# Mutating a nanobody against a Pcc1-like KEOPS subunit

Our target is the Pcc1-like subunit of the KEOPS complex from Methanosalsum: MELTSRSIFEISDNSIARYIYDTLLPEIETPVSDRSNVMLFLEDNTLIMTVQSSDIISMRSALNTWLRLIAISYEIFNKLEADSALEI

Our starting binder is a nanobody of 116 residues: EVQLVESGGGLVQAGGSLGLSCSASGLTFSRYYMGWYRQAPGKQREFVARIANAGYEHYADTVKGRFTISRDNAKNTVYLQMNSLKPEDTAVYYCSSINVYFEQYWGQGTLVTVSS

Here is the predicted structure of the unmutated complex.
Amino acid sequence: MELTSRSIFEISDNSIARYIYDTLLPEIETPVSDRSNVMLFLEDNTLIMTVQSSDIISMRSALNTWLRLIAISYEIFNKLEADSALEI
Amino acid sequence: EVQLVESGGGLVQAGGSLGLSCSASGLTFSRYYMGWYRQAPGKQREFVARIANAGYEHYADTVKGRFTISRDNAKNTVYLQMNSLKPEDTAVYYCSSINVYFEQYWGQGTLVTVSS
């Protein structure tokens, strides 16, 4: 049985949405698991992560991995923006 | 209804080049990953290249450096430029699309024959 999930992130700053997209796509295209399929879509400010897996355990593992990486990428970008603003 | 139509296939000498295109209709093109797969006689269909909806490209190891995928969202068209062709590249090439719901669509295929 196939399980699917969609995580929708409406991000007010297009630069952050683009940063996350560009940063994660190379990681997604070199997957470490063959029990799940992960795709990332960007439309304007909306980032959509879709996961397809064969079972709930694999779904949880994929969601934990990729949602954490999205959060980390968001935090890194915000730190870089804060540092750049201090250089003004 | 979604339709994918490939064109550009034909006979080409080894070491030559060939460009494929795939026109898509019945979909919001900018919301789809587009890709190319191929199937040689007696073999399973295999991945060749894929381009994400916002432009990231991914290639099978066997074609890296020789093939280039691109898309023109204004023309609802995805392209595959094939250079340095080898006889083992001979196959029917299929255009593919996939959306956020993992709904996947296929074209009818275009034959590419690479002769020595």

The site combines a helical stretch of the target, from R18 to E29, with neighboring strands that carry M39, F41, E43 and T50. The nanobody's CDR2 lies mostly against the helical part, while CDR1 and CDR3 meet the strands. Numbering is sequential along each chain, with no antibody scheme.

Every structure and binding effect we discuss is a computed prediction, and none is measured. Each variant is made from the best design so far, the incumbent, and compared with it. Mutations are always in the binder.

## R50H

We begin with R50H, which is predicted to weaken binding. In CDR2, R50 forms a salt bridge with the target's E29, and histidine replaces that with a hydrogen bond. The binder's A54 also loses contact with target L42. A short, mostly neutral side chain seems a poorer partner for this glutamate, and we keep the starting design.

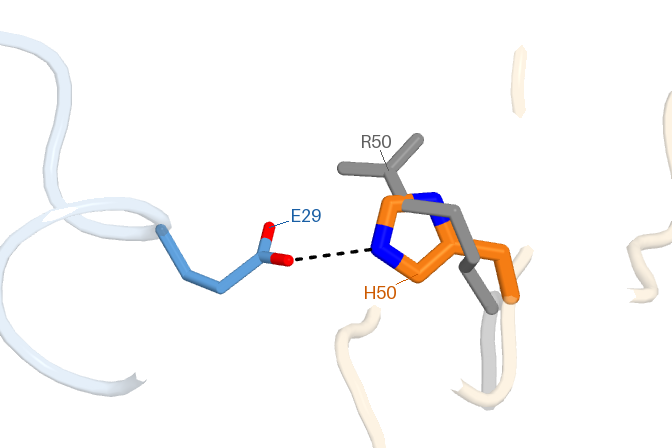
R50H beside target E29, with the old side chain gray, the new one orange and the target blue. Dashes in these pictures mark polar contacts in a single prediction; only those that persist from model to model count as bonds in the text.

## Y56E

With Y56E, predicted binding is weaker. The tyrosine, also in CDR2, rests against target L25, P26 and E29, whereas the glutamate variant cannot be placed reliably. We have probably removed a useful nonpolar surface and brought a negative charge close to E29.

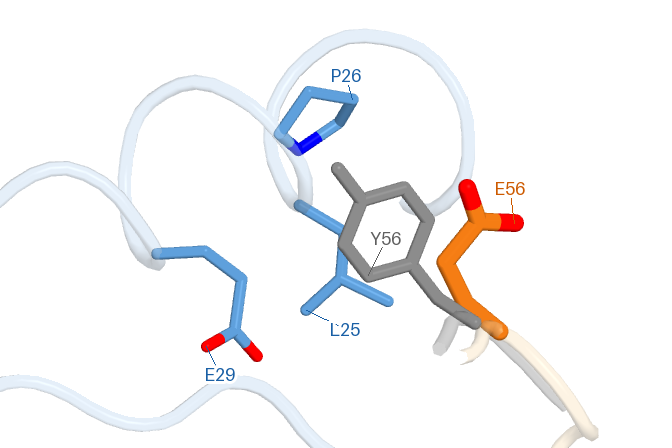
Y56E with target L25, P26 and E29.

## R50Y, N53M, N99W and V100Q

Together, R50Y, N53M, N99W and V100Q are expected to hurt badly. The incumbent uses R50 for its salt bridge, N53 for hydrogen bonds to target Y21 and the L42 backbone, and V100 to touch target R6, F41 and I48; N99 only grazes F41. The variant has no dependable binding geometry, and we cannot single out a culprit.

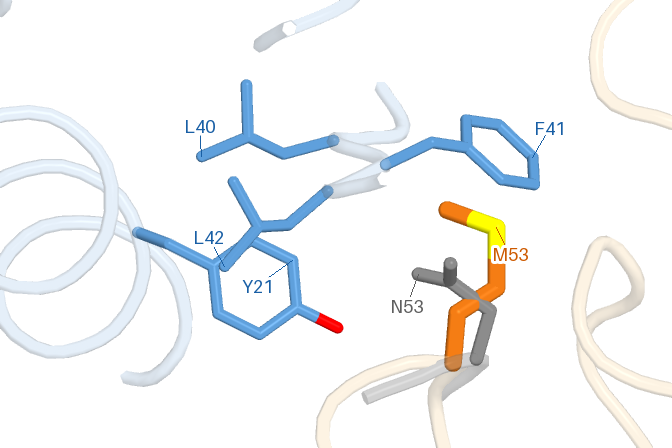
N53M, laid onto the earlier design's pose, with target Y21, L40, F41 and L42.

## F102H

F102H is predicted to be deleterious. In CDR3, the phenylalanine spreads across target T4, N37, M39, T50, V51 and Q52. Histidine adds a hydrogen bond to T50 but loses touch with T4 and V51. The new bond apparently cannot make up for a smaller, more polar ring.

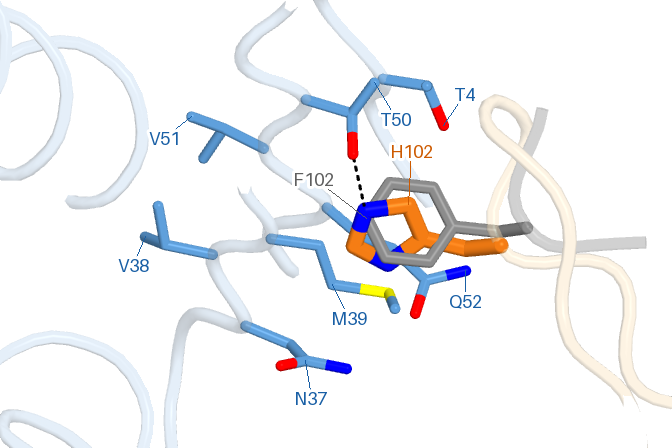
F102H with target T4, N37, V38, M39, T50, V51 and Q52.

## Y56I

Now take Y56I: predicted binding is reduced. Isoleucine keeps target L25, but touches Y21 and D22 in place of P26 and E29. So being hydrophobic does not seem sufficient here. Tyrosine's long, flat ring probably matters for reaching that end of the helix.

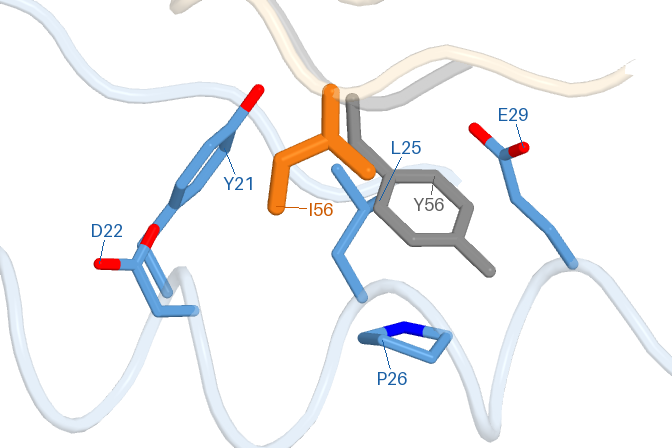
Y56I with target Y21, D22, L25, P26 and E29.

## R31E, R50G, A54R and I98R

The combination of R31E, R50G, A54R and I98R is predicted to weaken binding sharply. We give up the arginines that pair with target E43 and E29. We also put long, charged side chains where A54 nestles against target Y21 and L42 and where I98 meets target M39. Any of these could hurt, and the modelled complex is too uncertain to say which.

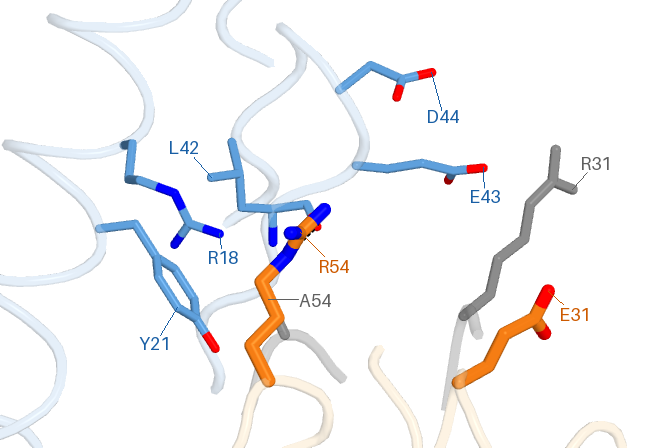
A54R and R31E with target R18, Y21, L42, E43 and D44.

## A52S

For A52S, predicted binding is far weaker. The alanine in CDR2 only brushes target Y21 and L25, yet adding a single oxygen leaves us without a trustworthy pose. The contacts do not explain so large an effect. Perhaps the hydroxyl disturbs the shape of the loop.

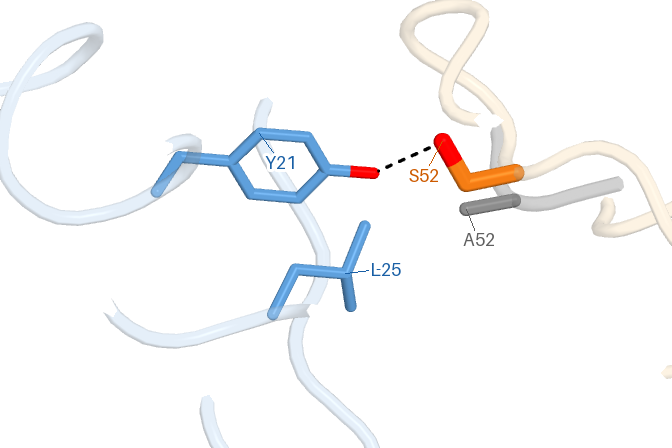
A52S with target Y21 and L25.

## Y33P, N53T, Y56T and Y101R

Next come Y33P, N53T, Y56T and Y101R, which together are expected to hurt severely. Y33 in CDR1 lies along target M39, L40 and F41 and hydrogen-bonds to the L40 backbone, something proline cannot reproduce. The threonines alter two contacts with the helix, and arginine replaces a ring that touches the target's positively charged R6. No reliable complex emerges, so these remain possible causes.

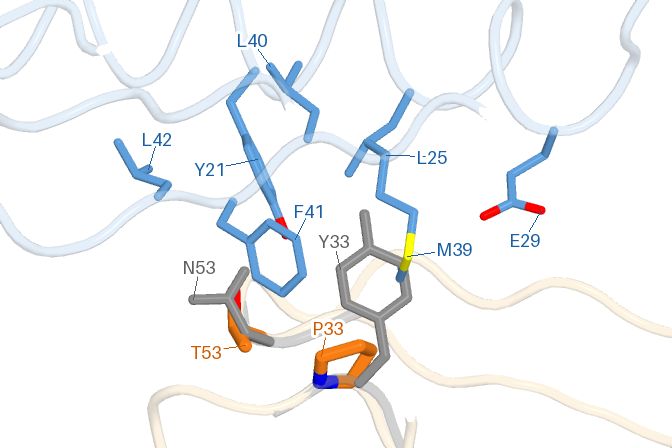
Y33P and N53T, laid onto the earlier design's pose, with target Y21, L25, E29, M39, L40, F41 and L42.

## G55V

G55V is predicted to be strongly deleterious. This CDR2 glycine makes only a glancing contact with target Y21, and with valine the binder's placement becomes uncertain. Glycine allows backbone angles that branched residues resist, so the mutation may distort the turn or simply crowd the helix.

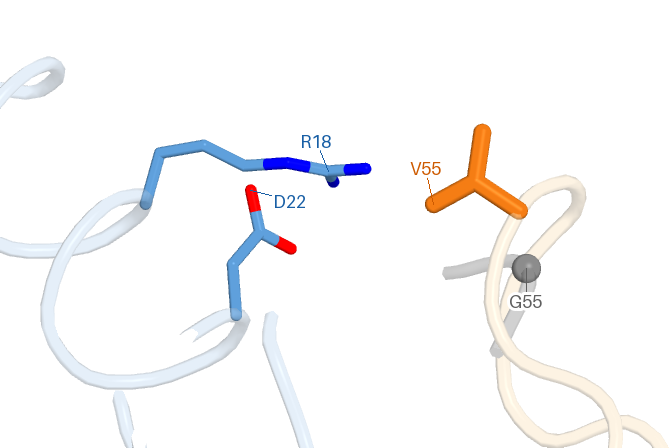
G55V, laid onto the earlier design's pose, with target R18 and D22.

## R31N

With R31N, predicted binding is reduced. The CDR1 arginine lies against target E43 and forms a salt bridge with it, while asparagine hardly reaches E43 or F41. The binder's A54 again loses target L42. Length, positive charge or both seem useful at this position.

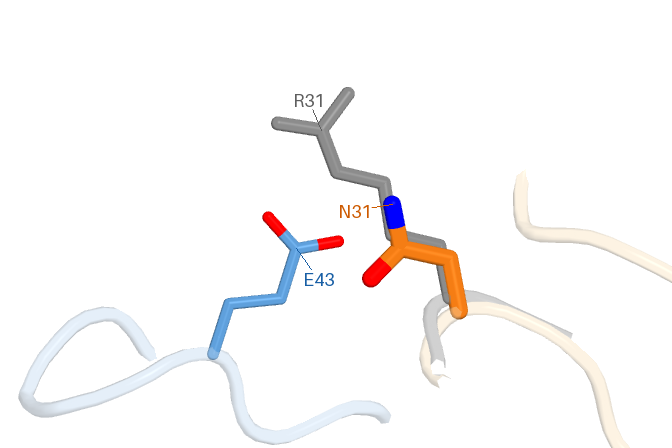
R31N with target E43.

## N99I

N99I is expected to hurt a great deal. The CDR3 asparagine makes only marginal contact with target F41, and the isoleucine variant yields no convincing complex. So little contact cannot account for the loss, although asparagine may support the loop's conformation.

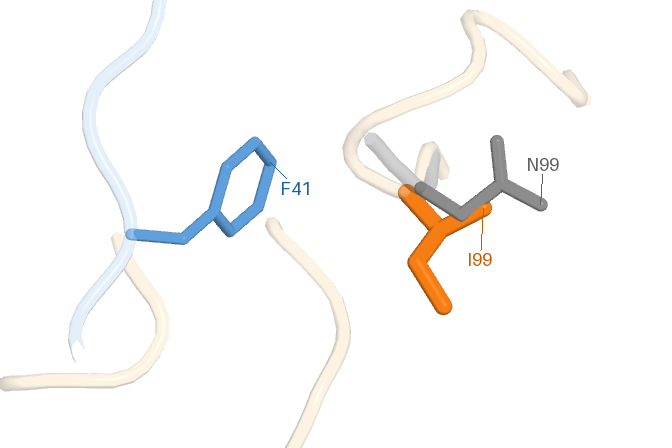
N99I with target F41.

## Y33L, Y56M, H58K and I98V

When we combine Y33L, Y56M, H58K and I98V, predicted binding is much weaker. Both tyrosines lose their rings and hydroxyls. We also replace H58, which touches target E29 and hydrogen-bonds to its backbone, and shorten the side chain against target M39. The binding geometry is unresolved, and the blame cannot be divided. Our incumbent is still the starting design.

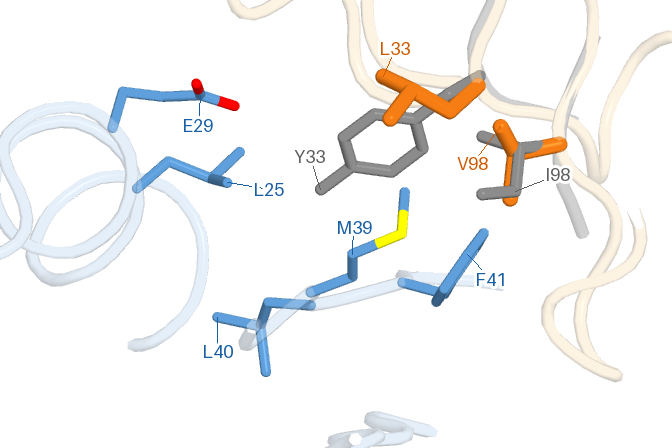
Y33L and I98V, laid onto the earlier design's pose, with target L25, E29, M39, L40 and F41.

## V100K

V100K is predicted to strengthen binding. Valine touches target R6, F41 and I48. Lysine lets go of R6, keeps F41 and I48, and adds a salt bridge to target E43. Its hydrocarbon stem can plausibly stand in for valine while its charged tip reaches the glutamate. This variant becomes the incumbent.

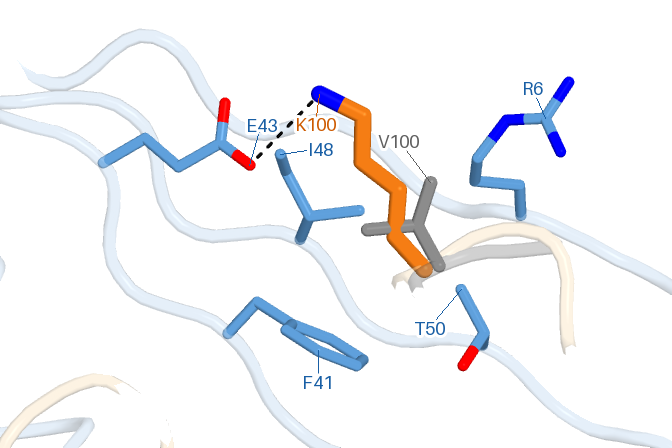
V100K with target R6, F41, E43, I48 and T50.

## Y33D, A52L, A54I and I98V

Adding Y33D, A52L, A54I and I98V is predicted to reduce binding greatly. Aspartate puts a charge where tyrosine covers target M39 and F41, and valine offers M39 less surface. Two alanines grow beside target Y21, including A54, whose backbone hydrogen-bonds to target R18 and Y21. Crowding is plausible, but we have no secure pose to check. The V100K design stays.

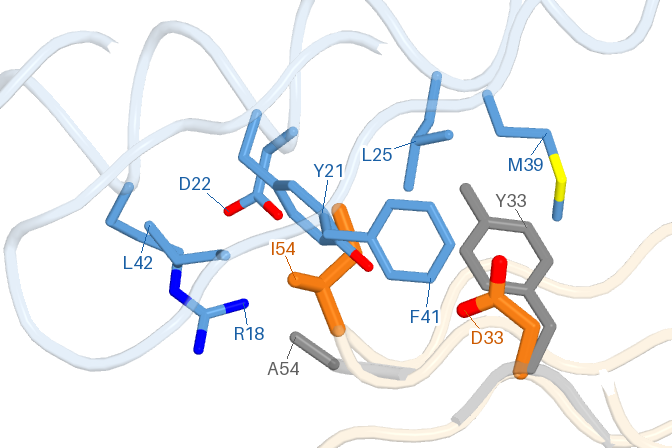
Y33D and A54I, laid onto the earlier design's pose, with target R18, Y21, D22, L25, M39, F41 and L42.

## R31K, R50Y, K100N and F102W

With R31K, R50Y, K100N and F102W, predicted binding is improved. Tryptophan keeps all of phenylalanine's contacts, extends to target V38 and hydrogen-bonds to target T50. N100 stays against target F41 and I48 and gains a backbone hydrogen bond to T50. Y50 both leans on target E29 and hydrogen-bonds to it, and the binder's H58 gains a hydrogen bond to that glutamate. K31 still touches target E43.

Notice that the salt bridges from positions 31, 50 and 100 are all gone. Broader packing and new hydrogen bonds seem to outweigh them, although no single mutation can take the credit. R50Y also appears in an earlier, poorly scoring combination, a reminder that a group's outcome says little about each member. We carry this whole set forward as the incumbent.

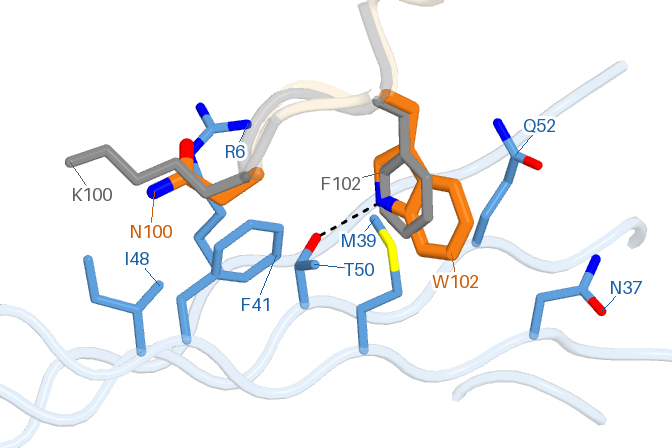
F102W and K100N with target R6, N37, M39, F41, I48, T50 and Q52.

## I98F, N99R, N100A and W102S

I98F, N99R, N100A and W102S together are predicted to be highly deleterious. Positions 98 and 99 grow beside target M39 and F41, position 100 shrinks over F41 and I48, and serine removes the broad tryptophan ring. The complex can no longer be modelled with confidence. Losing that ring is a reasonable suspect, but it is not tested alone, and the incumbent stands.

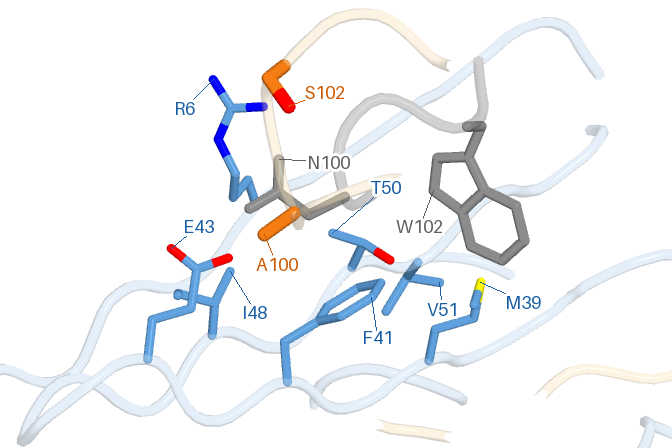
N100A and W102S with target R6, M39, F41, E43, I48, T50 and V51.

## The resulting design

The best design overall is this one: EVQLVESGGGLVQAGGSLGLSCSASGLTFSKYYMGWYRQAPGKQREFVAYIANAGYEHYADTVKGRFTISRDNAKNTVYLQMNSLKPEDTAVYYCSSINNYWEQYWGQGTLVTVSS

It differs from the start by R31K, R50Y, V100N and F102W. Its predicted binding is far stronger, and its interface is modelled with confidence.

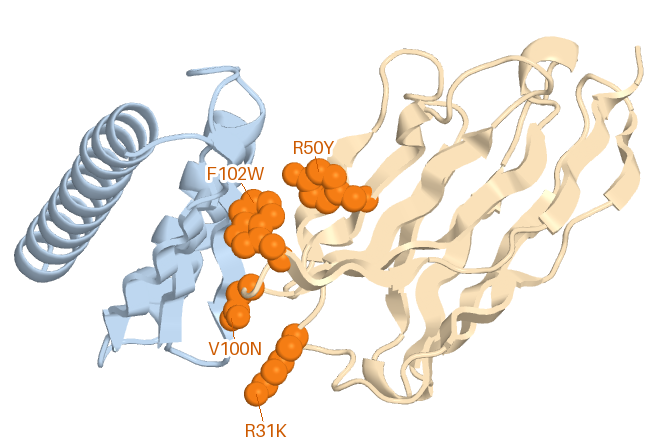
The whole final complex, target pale blue and binder pale orange, with side chains that differ from the start as orange spheres.

## What this target wants from a binder

On the target's strands, the predictions favor broad aromatic coverage. Binder position 102 suits a large ring, with tryptophan in the best design, while histidine falls short despite also bonding to target T50. Position 100 should stay against target F41 and I48, and both lysine and asparagine do so while adding a polar contact. Y33, I98 and Y101 complete this side, though they are only ever mutated in groups.

Along the helix, the predictions favor tyrosine at binder position 56 over glutamate or isoleucine. The best design also keeps the hydrogen bonds of N53 and A54 around target Y21. Target E29 accepts arginine at position 50, or tyrosine alongside H58 in the final combination, and target E43 accepts a long, basic residue at position 31. Salt bridges appear optional, but the shorter H50 and N31 are both predicted to hurt.

Finally, the predictions argue against serine at binder position 52, valine at 55 and isoleucine at 99. The original A52, G55 and N99 make little contact with the target, yet each of those mutations alone brings a large predicted loss of binding.